Notes on a nanobody against the DUF2635 domain-containing protein from Jeongeupia

The binder covers a mixed surface on a small bacterial protein: a greasy patch on a helix and a neighboring strand, bordered by a proline-rich loop and a second, more polar loop. The target is the DUF2635 domain-containing protein from Jeongeupia, and the binder is a nanobody, a single antibody domain that binds mainly through three loops, CDR1 to CDR3. Every structure and every outcome below was computed from predicted complexes judged at their interface; nothing was measured.

Target sequence: MNKTTTKPAARGNRILVRPKPGRRVLDPETGQALPPDGAWVAARHQGHWLRRYRAGSVDFPVPAEPVTDTTKEDAA
Starting nanobody sequence: DVQLQESGGGLVQAGGSLRLSCAASGSVFNSFQTGWWRQAPGKEREFVARILGGDFTELADSVKGRFTISIDSAENTLALQMNRLKPEDTAVYYCFAAQNRVYWGQGTQVTVSS

Computed backbone of the complex, before any changes:
């Protein structure tokens, strides 16, 4: 049984990346192909993902609806 | 926790210019993706402009050549310079920042009269 340890919380920044239809793109963190609907990948690899984007292999999904993230607690 | 606040909206004649600013209460403009969306009355919200990785910019085709997006890291602001405005640009403009989650501003009204 592999010992699974969680990573320290301080290094958890993630970005959403989606492969273009029909493209296979590997995640350098996991060595696995991105699922077709995309994945939250490590932000430390954003240079890799920008290169894939400029090459036409992936997208960075843009939020479809501007939803306020303000909560009532912040208003108090 | 982090709040985004737009400013610089208003009423302007067609052909005119406006500069929108988005200020943050925290360091969100180091996020991987920052930008602007807009929503016109009776229409779905649409993408306007974004910066990826702090320096790679993209603009919607409808505003390309007229709008410019930038980050001022010293001021912790995201800006949208809008030139040669058309009535079709009338909308509420929302700023956003996205890393781990999405932060949205509350919007600023831009009205372009003919």
């Amino acid at each position: 049984m592999n010992k699974t340890t969680t990573k320290p919380a301080a290094r958890g920044n993630r970005i959403l990346v989606r492969p273009k239809p029909g493209r296979r793109v590997l995640d350098p963190e996991t060595g696995q192909a991105l699922p077709p609907d995309g994945a939250w990948v490590a932000a430390r690899h954003q240079g890799h993902w920008l290169r894939r984007y400029r090459a036409g292999s992936v997208d960075f999904p843009v939020p479809a609806e501007p939803v306020t993230d303000t909560t009532k607690e912040d208003a108090a | 926790d982090v709040q985004l606040q737009e400013s610089g909206g208003g009423l302007v004649q067609a052909g005119g210019s406006l500069r929108l600013s988005c200020a943050a209460s925290g360091s969100v403009f180091n996020s991987f993706q920052t930008g602007w969306w807009r929503q016109a009355p009776g229409k779905e919200r649409e993408f306007v402009a974004r910066i990826l990785g702090g320096d790679f910019t993209e603009l919607a085709d409808s505003v390309k050549g007229r709008f410019t997006i930038s980050i001022d890291s010293a001021e912790n602001t995201l800006a949208l310079q809008m030139n040669r405005l058309k009535p079709e640009d009338t909308a509420v403009y929302y700023c956003f920042a996205a890393q781990n989650r999405v932060y949205w501003g509350q919007g600023t009204q831009v009205t372009v009269s003919s």

Both chains are numbered sequentially from their first residue. In the starting model, binder F32 in CDR1 packed against target I15, Q46, L50 and F60. From CDR2, binder R50 hydrogen-bonded to target Y53 and to the backbone of F60, L52 packed on L50, Y53 and F60, and F56 lay against Y53 and R54. In CDR3, binder N100 bonded with target N13 and R14, while V102 packed on P63. This design was the first incumbent, and each step changed the incumbent of its moment.

The first step paired the mutations R50Y, in CDR2, and Y103L, in CDR3. Should both be made, recognition of the target was predicted to deteriorate badly, so the incumbent stayed. R50 had held target Y53 and the backbone of F60 by hydrogen bonds, while Y103 had no steady partner. The double mutant gave no dependable arrangement from which to read new contacts. Tyrosine has a single hydroxyl where arginine can form several hydrogen bonds, which may have mattered, but the two changes were not separated.

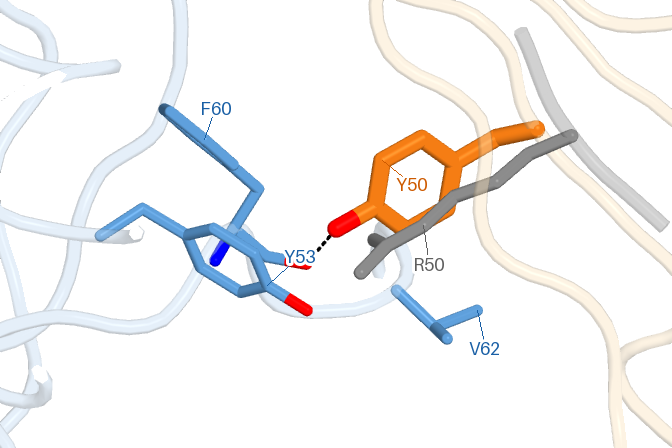
Binder position 50 in R50Y, with the old side chain in gray, the new one in orange and target residues Y53, F60 and V62 in blue. Only one of the repeated predictions is pictured each time, with dashes for its possible hydrogen bonds; the text follows the consensus of the predictions, so the two can differ.

The next step was the single CDR2 mutation F56L. Carrying it, the modelled complex appeared about as stable as the incumbent, which was kept. F56 had packed on target Y53 and R54; L56 kept Y53 only. Elsewhere, binder L52 lost L50 and W104 lost E65, while V102 gained W40. Leucine is still hydrophobic, which probably preserved enough of the packing.

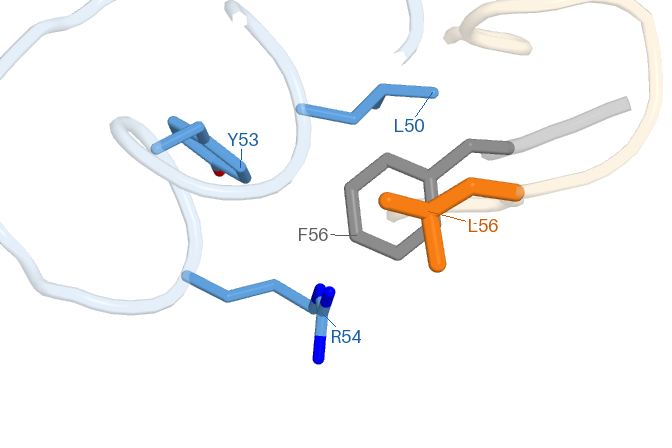
The F56L mutation in the binder, beside target residues L50, Y53 and R54.

Two mutations followed together, L52R in CDR2 and Y103G in CDR3. Introduced into the incumbent, they produced a large predicted loss in binding, and neither was carried forward. L52 had packed on target L50, Y53 and F60; Y103 had again offered no steady contact. The model could not place the mutant reliably. A charged arginine is a poor replacement for leucine against a largely hydrophobic patch, a likely contributor, though the part played by Y103G is unknown.

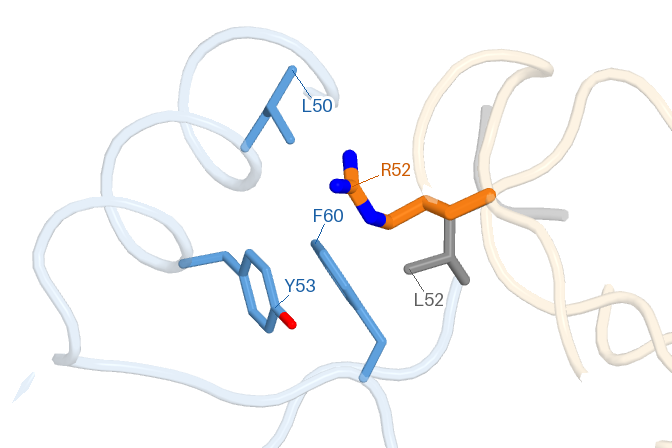
The L52R mutation in the binder, with target residues L50, Y53 and F60.

The step after that combined F32L in CDR1 with L52I in CDR2. Should both be made, recognition of the target was predicted to deteriorate, and the incumbent stood. L32 still reached target I15, Q46, L50 and F60, but I52 kept only Y53 and F60, losing L50. Around them, binder R50 lost its hydrogen bond to Y53, E58 its packing on Y53, and N100 its hydrogen bond to N13, though N100 now packed on R14. Leucine lacks the aromatic ring of phenylalanine, and isoleucine is branched differently from leucine; the pair does not show which change cost more.

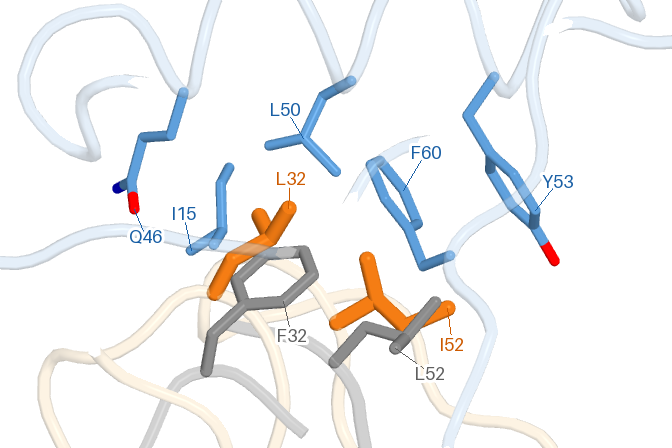
The paired mutations F32L and L52I in the binder, near target residues I15, Q46, L50, Y53 and F60.

Position 50 was then changed alone, by R50I. Carrying it, the modelled complex appeared far less stable than the incumbent, which remained in place. Binder R50 had bonded to target Y53 and to the backbone of F60. No trustworthy pose came back for I50, so its own contacts are unknown. Isoleucine's side chain cannot form hydrogen bonds, the simplest inference for the loss.

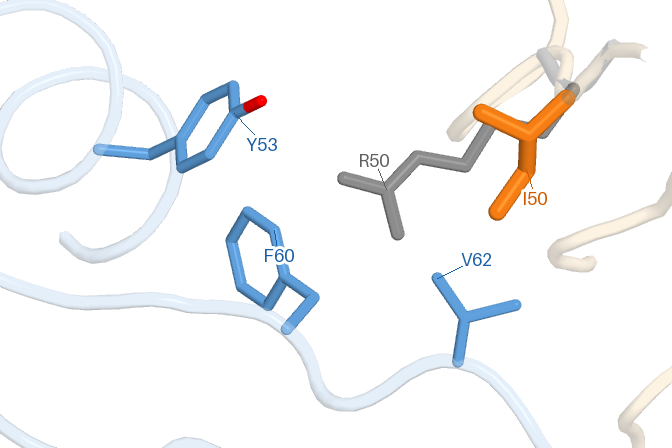
The R50I variant laid onto the earlier design's pose, with target residues Y53, F60 and V62.

In CDR3, N100Q came next. Introduced into the incumbent, it produced no clear net change in predicted binding, and it was not adopted. N100 had hydrogen-bonded to target N13 and, through both its side chain and its backbone, to the backbone of R14. Q100 made only glancing contact with R11, G12, R14 and W40. Binder A98 and V102 both gained packing on W40, which may have compensated, but the contacts do not settle why so much lost bonding cost so little.

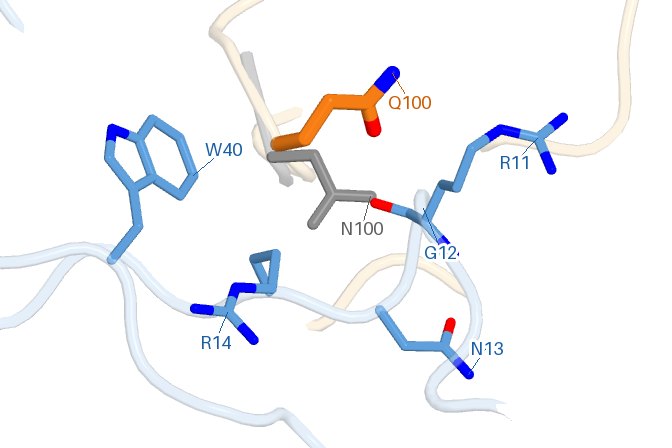
The N100Q mutation in the binder, with target residues R11, G12, N13, R14 and W40.

L52I was then tried by itself. Should this CDR2 mutation be made, recognition of the target was predicted to deteriorate, and the incumbent was retained. L52 had packed on target L50, Y53 and F60; I52 kept Y53 and F60 but not L50, and binder E58 lost its packing on Y53. Both residues are hydrophobic, so the inference is that side-chain shape matters here as well as greasiness. The swap was harmful without any help from F32L.

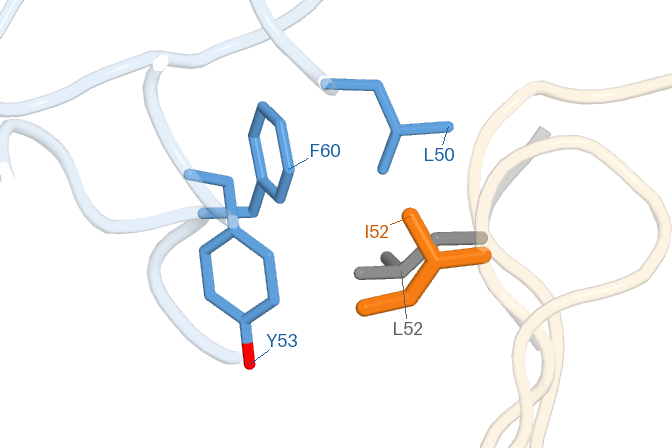
The L52I mutation in the binder, beside target residues L50, Y53 and F60.

Near the end of CDR3, V102Y was introduced. Carrying it, the modelled complex appeared about as stable as the incumbent, which was not replaced. V102 had packed on target P63 alone. Y102 packed on W40, V62 and P63, and its side chain hydrogen-bonded to the backbone of P61; binder Q99 also gained a hydrogen bond to N13. The contacts do not explain why this longer list brought no predicted benefit.

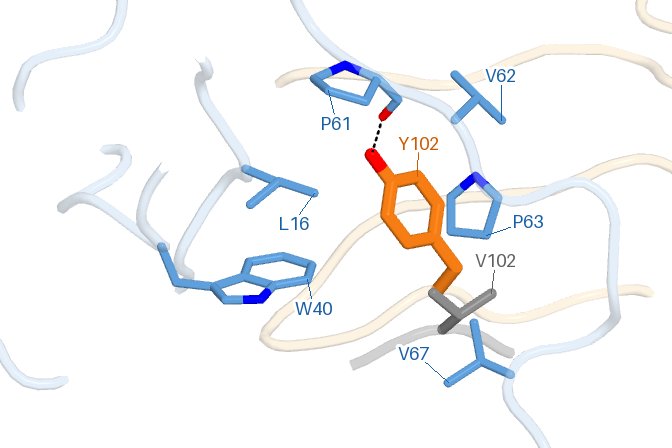
The V102Y mutation in the binder, with target residues L16, W40, P61, V62, P63 and V67.

The following step joined F32Y in CDR1 to F56E in CDR2. Introduced into the incumbent, the pair produced a predicted loss in binding, and both were dropped. Y32 held target I15, Q46 and F60 but lost L50. E56 gave up packing on Y53 and R54 for a salt bridge with R54. Both mutations put polar groups where phenylalanine had been, which may explain the loss, though it cannot be divided between them.

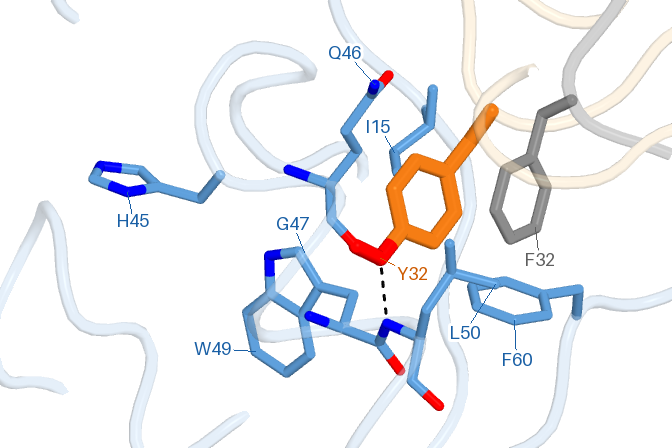
The F32Y mutation in the binder, near target residues I15, H45, Q46, G47, W49, L50 and F60.

G53A in CDR2 and Q99L in CDR3 were then made together. Should both be made, recognition of the target was predicted to continue essentially unaltered, and the incumbent held. A53, like G53, only grazed target Q46 and L50. L99 kept the packing of Q99 on N13 and added a backbone-to-backbone hydrogen bond with R14. Binder A98 and V102 gained W40, while L52 lost L50, F56 lost Y53 and N100 lost its hydrogen bond to N13. These gains and losses may roughly have cancelled.

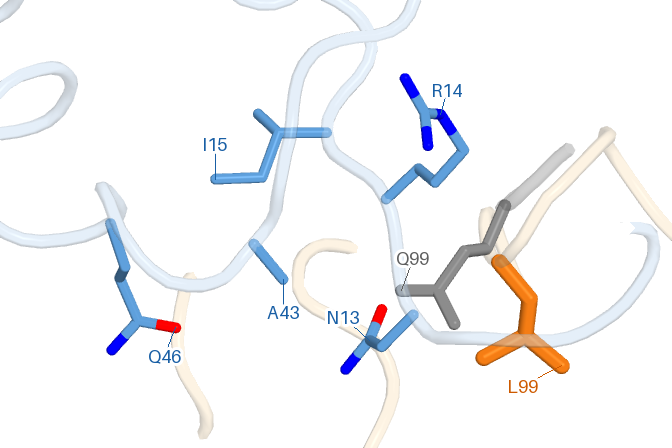
The Q99L mutation in the binder, with target residues N13, R14, I15, A43 and Q46.

The next pair was F32L in CDR1 with F56D in CDR2. Carrying both, the modelled complex appeared less stable than the incumbent, which stayed. L32 kept all four of the old partners, target I15, Q46, L50 and F60, and its backbone gained a hydrogen bond to Q46. D56 exchanged packing on Y53 and R54 for a salt bridge with R54, and binder L52 lost L50. Aspartate is small and charged, so it could not replace phenylalanine's hydrophobic contact, but F32L may share the blame.

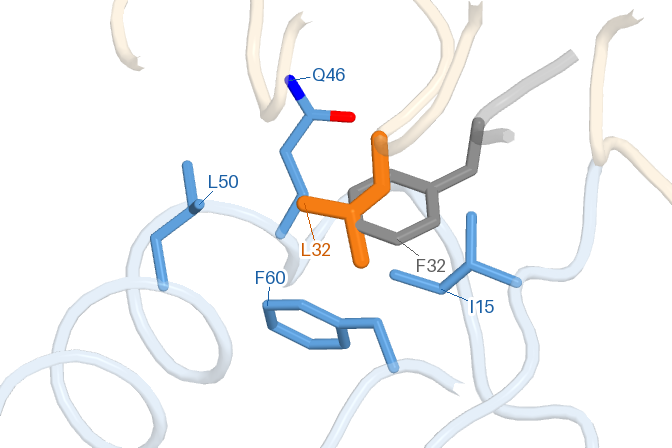
The F32L mutation in the binder, with target residues I15, Q46, L50 and F60.

Two CDR3 mutations came next, F96T and R101G. Introduced into the incumbent, they produced a plain predicted gain in binding, and the double mutant became the new incumbent. Neither F96 nor R101 had held a steady target contact. After the change the whole pose shifted: T96 packed on target V62, and G101 lightly touched T6, K7, P8 and W40. Binder D1 formed a salt bridge with K7, Q33 hydrogen-bonded to the backbone of F60, and Q99 traded packing on N13 for a hydrogen bond to it. Smaller side chains may have let the loop settle closer, but the two mutations were never tested apart.

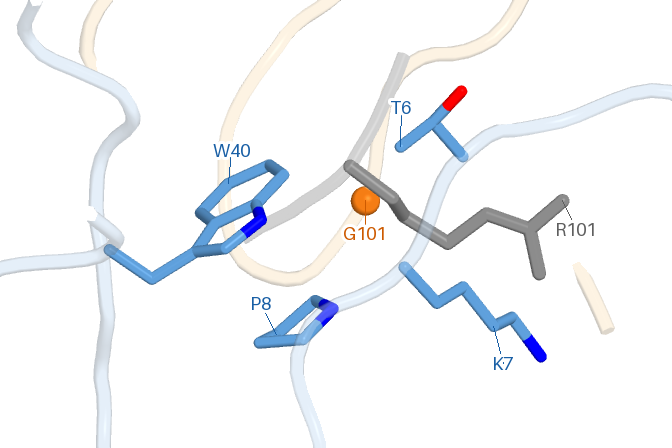
The R101G mutation, with the old binder laid onto the new pose, and target residues T6, K7, P8 and W40.

On that new background, V102T was tried in CDR3. Should it be made, recognition of the target was predicted to improve, and it was carried forward as the incumbent. In the shifted pose, V102 had shared a backbone-to-backbone hydrogen bond with target T6 and packed on T6, W40, V62 and P63. T102 kept that bond and the packing on W40, V62 and P63, lost the packing on T6, and gained a side-chain hydrogen bond to the backbone of P63. Threonine is close to valine in size but carries a hydroxyl, which probably accounts for the gain.

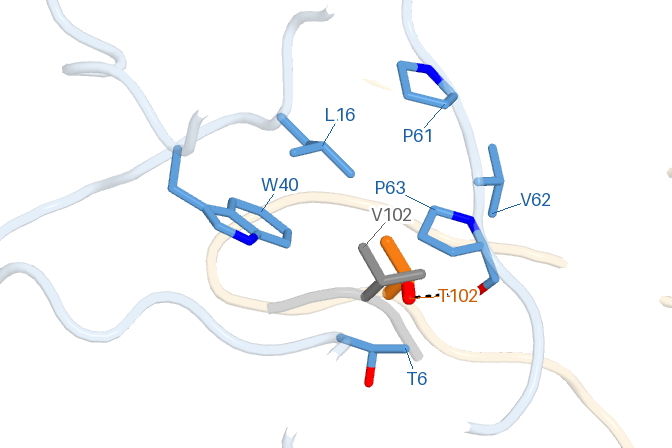
The V102T mutation in the binder, with target residues T6, L16, W40, P61, V62 and P63.

Q33F in CDR1 and R50L in CDR2 were then paired. Carrying both, the modelled complex appeared far less stable than the incumbent, which was kept. Q33 had hydrogen-bonded to the backbone of target F60, and R50 to that same backbone and to Y53. The prediction offered no firm pose for the mutant. Neither new side chain can form hydrogen bonds, a probable cause, although the separate costs remain unknown.

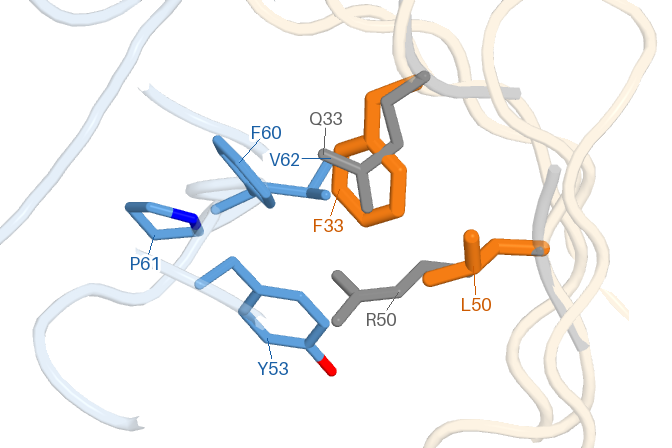
The Q33F and R50L variant laid onto the earlier design's pose, with target residues Y53, F60, P61 and V62.

N100G returned to CDR3. Introduced into the incumbent, it produced a predicted loss in binding and was set aside. N100 had packed on and hydrogen-bonded to target N13, and had bonded to R14 through both backbone and side chain. G100 kept only the backbone-to-backbone bond with R14. Binder Q99 switched its hydrogen bond from N13 to the backbone of G12, and T102 lost its bond with T6 and its packing on W40. Glycine has no side chain to replace what asparagine supplied.

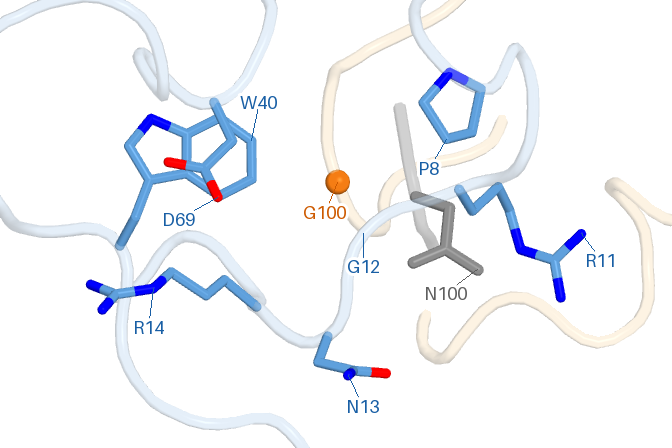
The N100G mutation in the binder, near target residues P8, R11, G12, N13, R14, W40 and D69.

F56Y was next in CDR2. Should it be made, recognition of the target was predicted to continue much as before, and the incumbent was left unchanged. F56 had packed on target Y53 and R54; Y56 kept both and added L50. Tyrosine retains the aromatic ring, which plausibly explains why it was tolerated, though the extra contact brought no clear predicted gain.

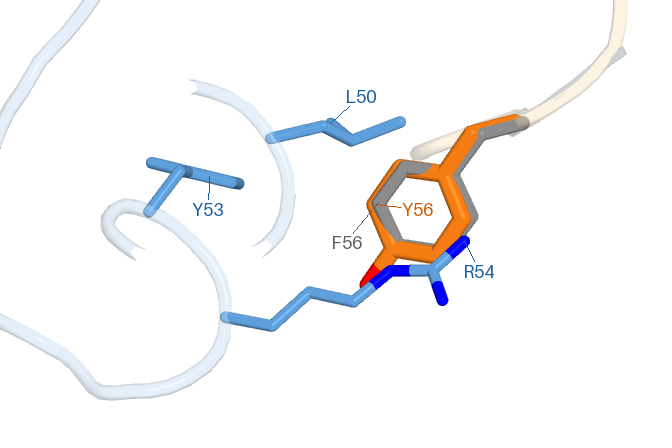
The F56Y mutation in the binder, with target residues L50, Y53 and R54.

F32V then altered CDR1 alone. Carrying it, the modelled complex appeared far less stable than the incumbent, which was retained. V32 still packed on target I15, Q46 and F60 but lost L50, and the pose shifted. Binder Q33 gained a hydrogen bond to the backbone of P61, and Q99 moved its packing from I15 to N13, while T102 lost its bond with T6 and its packing on V62. Valine is much smaller than phenylalanine and probably filled the greasy patch too poorly.

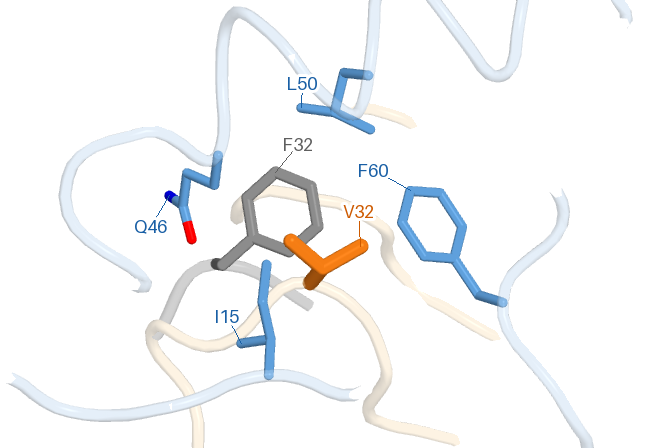
The F32V mutation in the binder, with target residues I15, Q46, L50 and F60.

The overall best was therefore the design carrying F96T, R101G and V102T. It was predicted to bind far better than the starting nanobody, with moderate confidence in its modelled interface.

Final nanobody sequence: DVQLQESGGGLVQAGGSLRLSCAASGSVFNSFQTGWWRQAPGKEREFVARILGGDFTELADSVKGRFTISIDSAENTLALQMNRLKPEDTAVYYCTAAQNGTYWGQGTQVTVSS

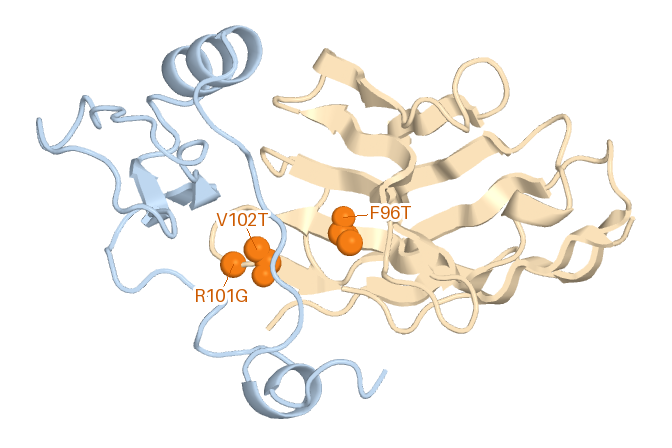
The whole final complex, with the target in pale blue, the binder in pale orange and the side chains that differ from the start as orange spheres.

What this target wants, as far as the predictions go, is a hydrophobic center framed by well-placed hydrogen bonds. At binder position 32 they favor phenylalanine against target I15, Q46, L50 and F60: valine alone was very costly, while leucine and tyrosine failed only in company with other changes. Position 52 favors leucine; even isoleucine was worse, and arginine failed badly alongside Y103G. Position 50 favors arginine, bonded to target Y53 and the backbone of F60. Isoleucine alone was enough to undo the prediction, and tyrosine and leucine did no better in pairs.

Position 56 is more forgiving. Phenylalanine, tyrosine and leucine were about equal, whereas the acidic residues are best avoided, with the caution that both were tested beside a change at F32. In CDR3, asparagine at position 100 suits target N13 and R14; glycine was worse, though glutamine was tolerated in the earlier pose. Position 102 favors threonine, small enough to pack by target V62 and P63 and able to bond to the backbone of P63. Threonine at 96 and glycine at 101 are favored as a pair, their separate worth unresolved. Above all, a longer list of contacts did not guarantee a better prediction: V102Y gained several and F56Y gained one, yet neither clearly improved on its incumbent.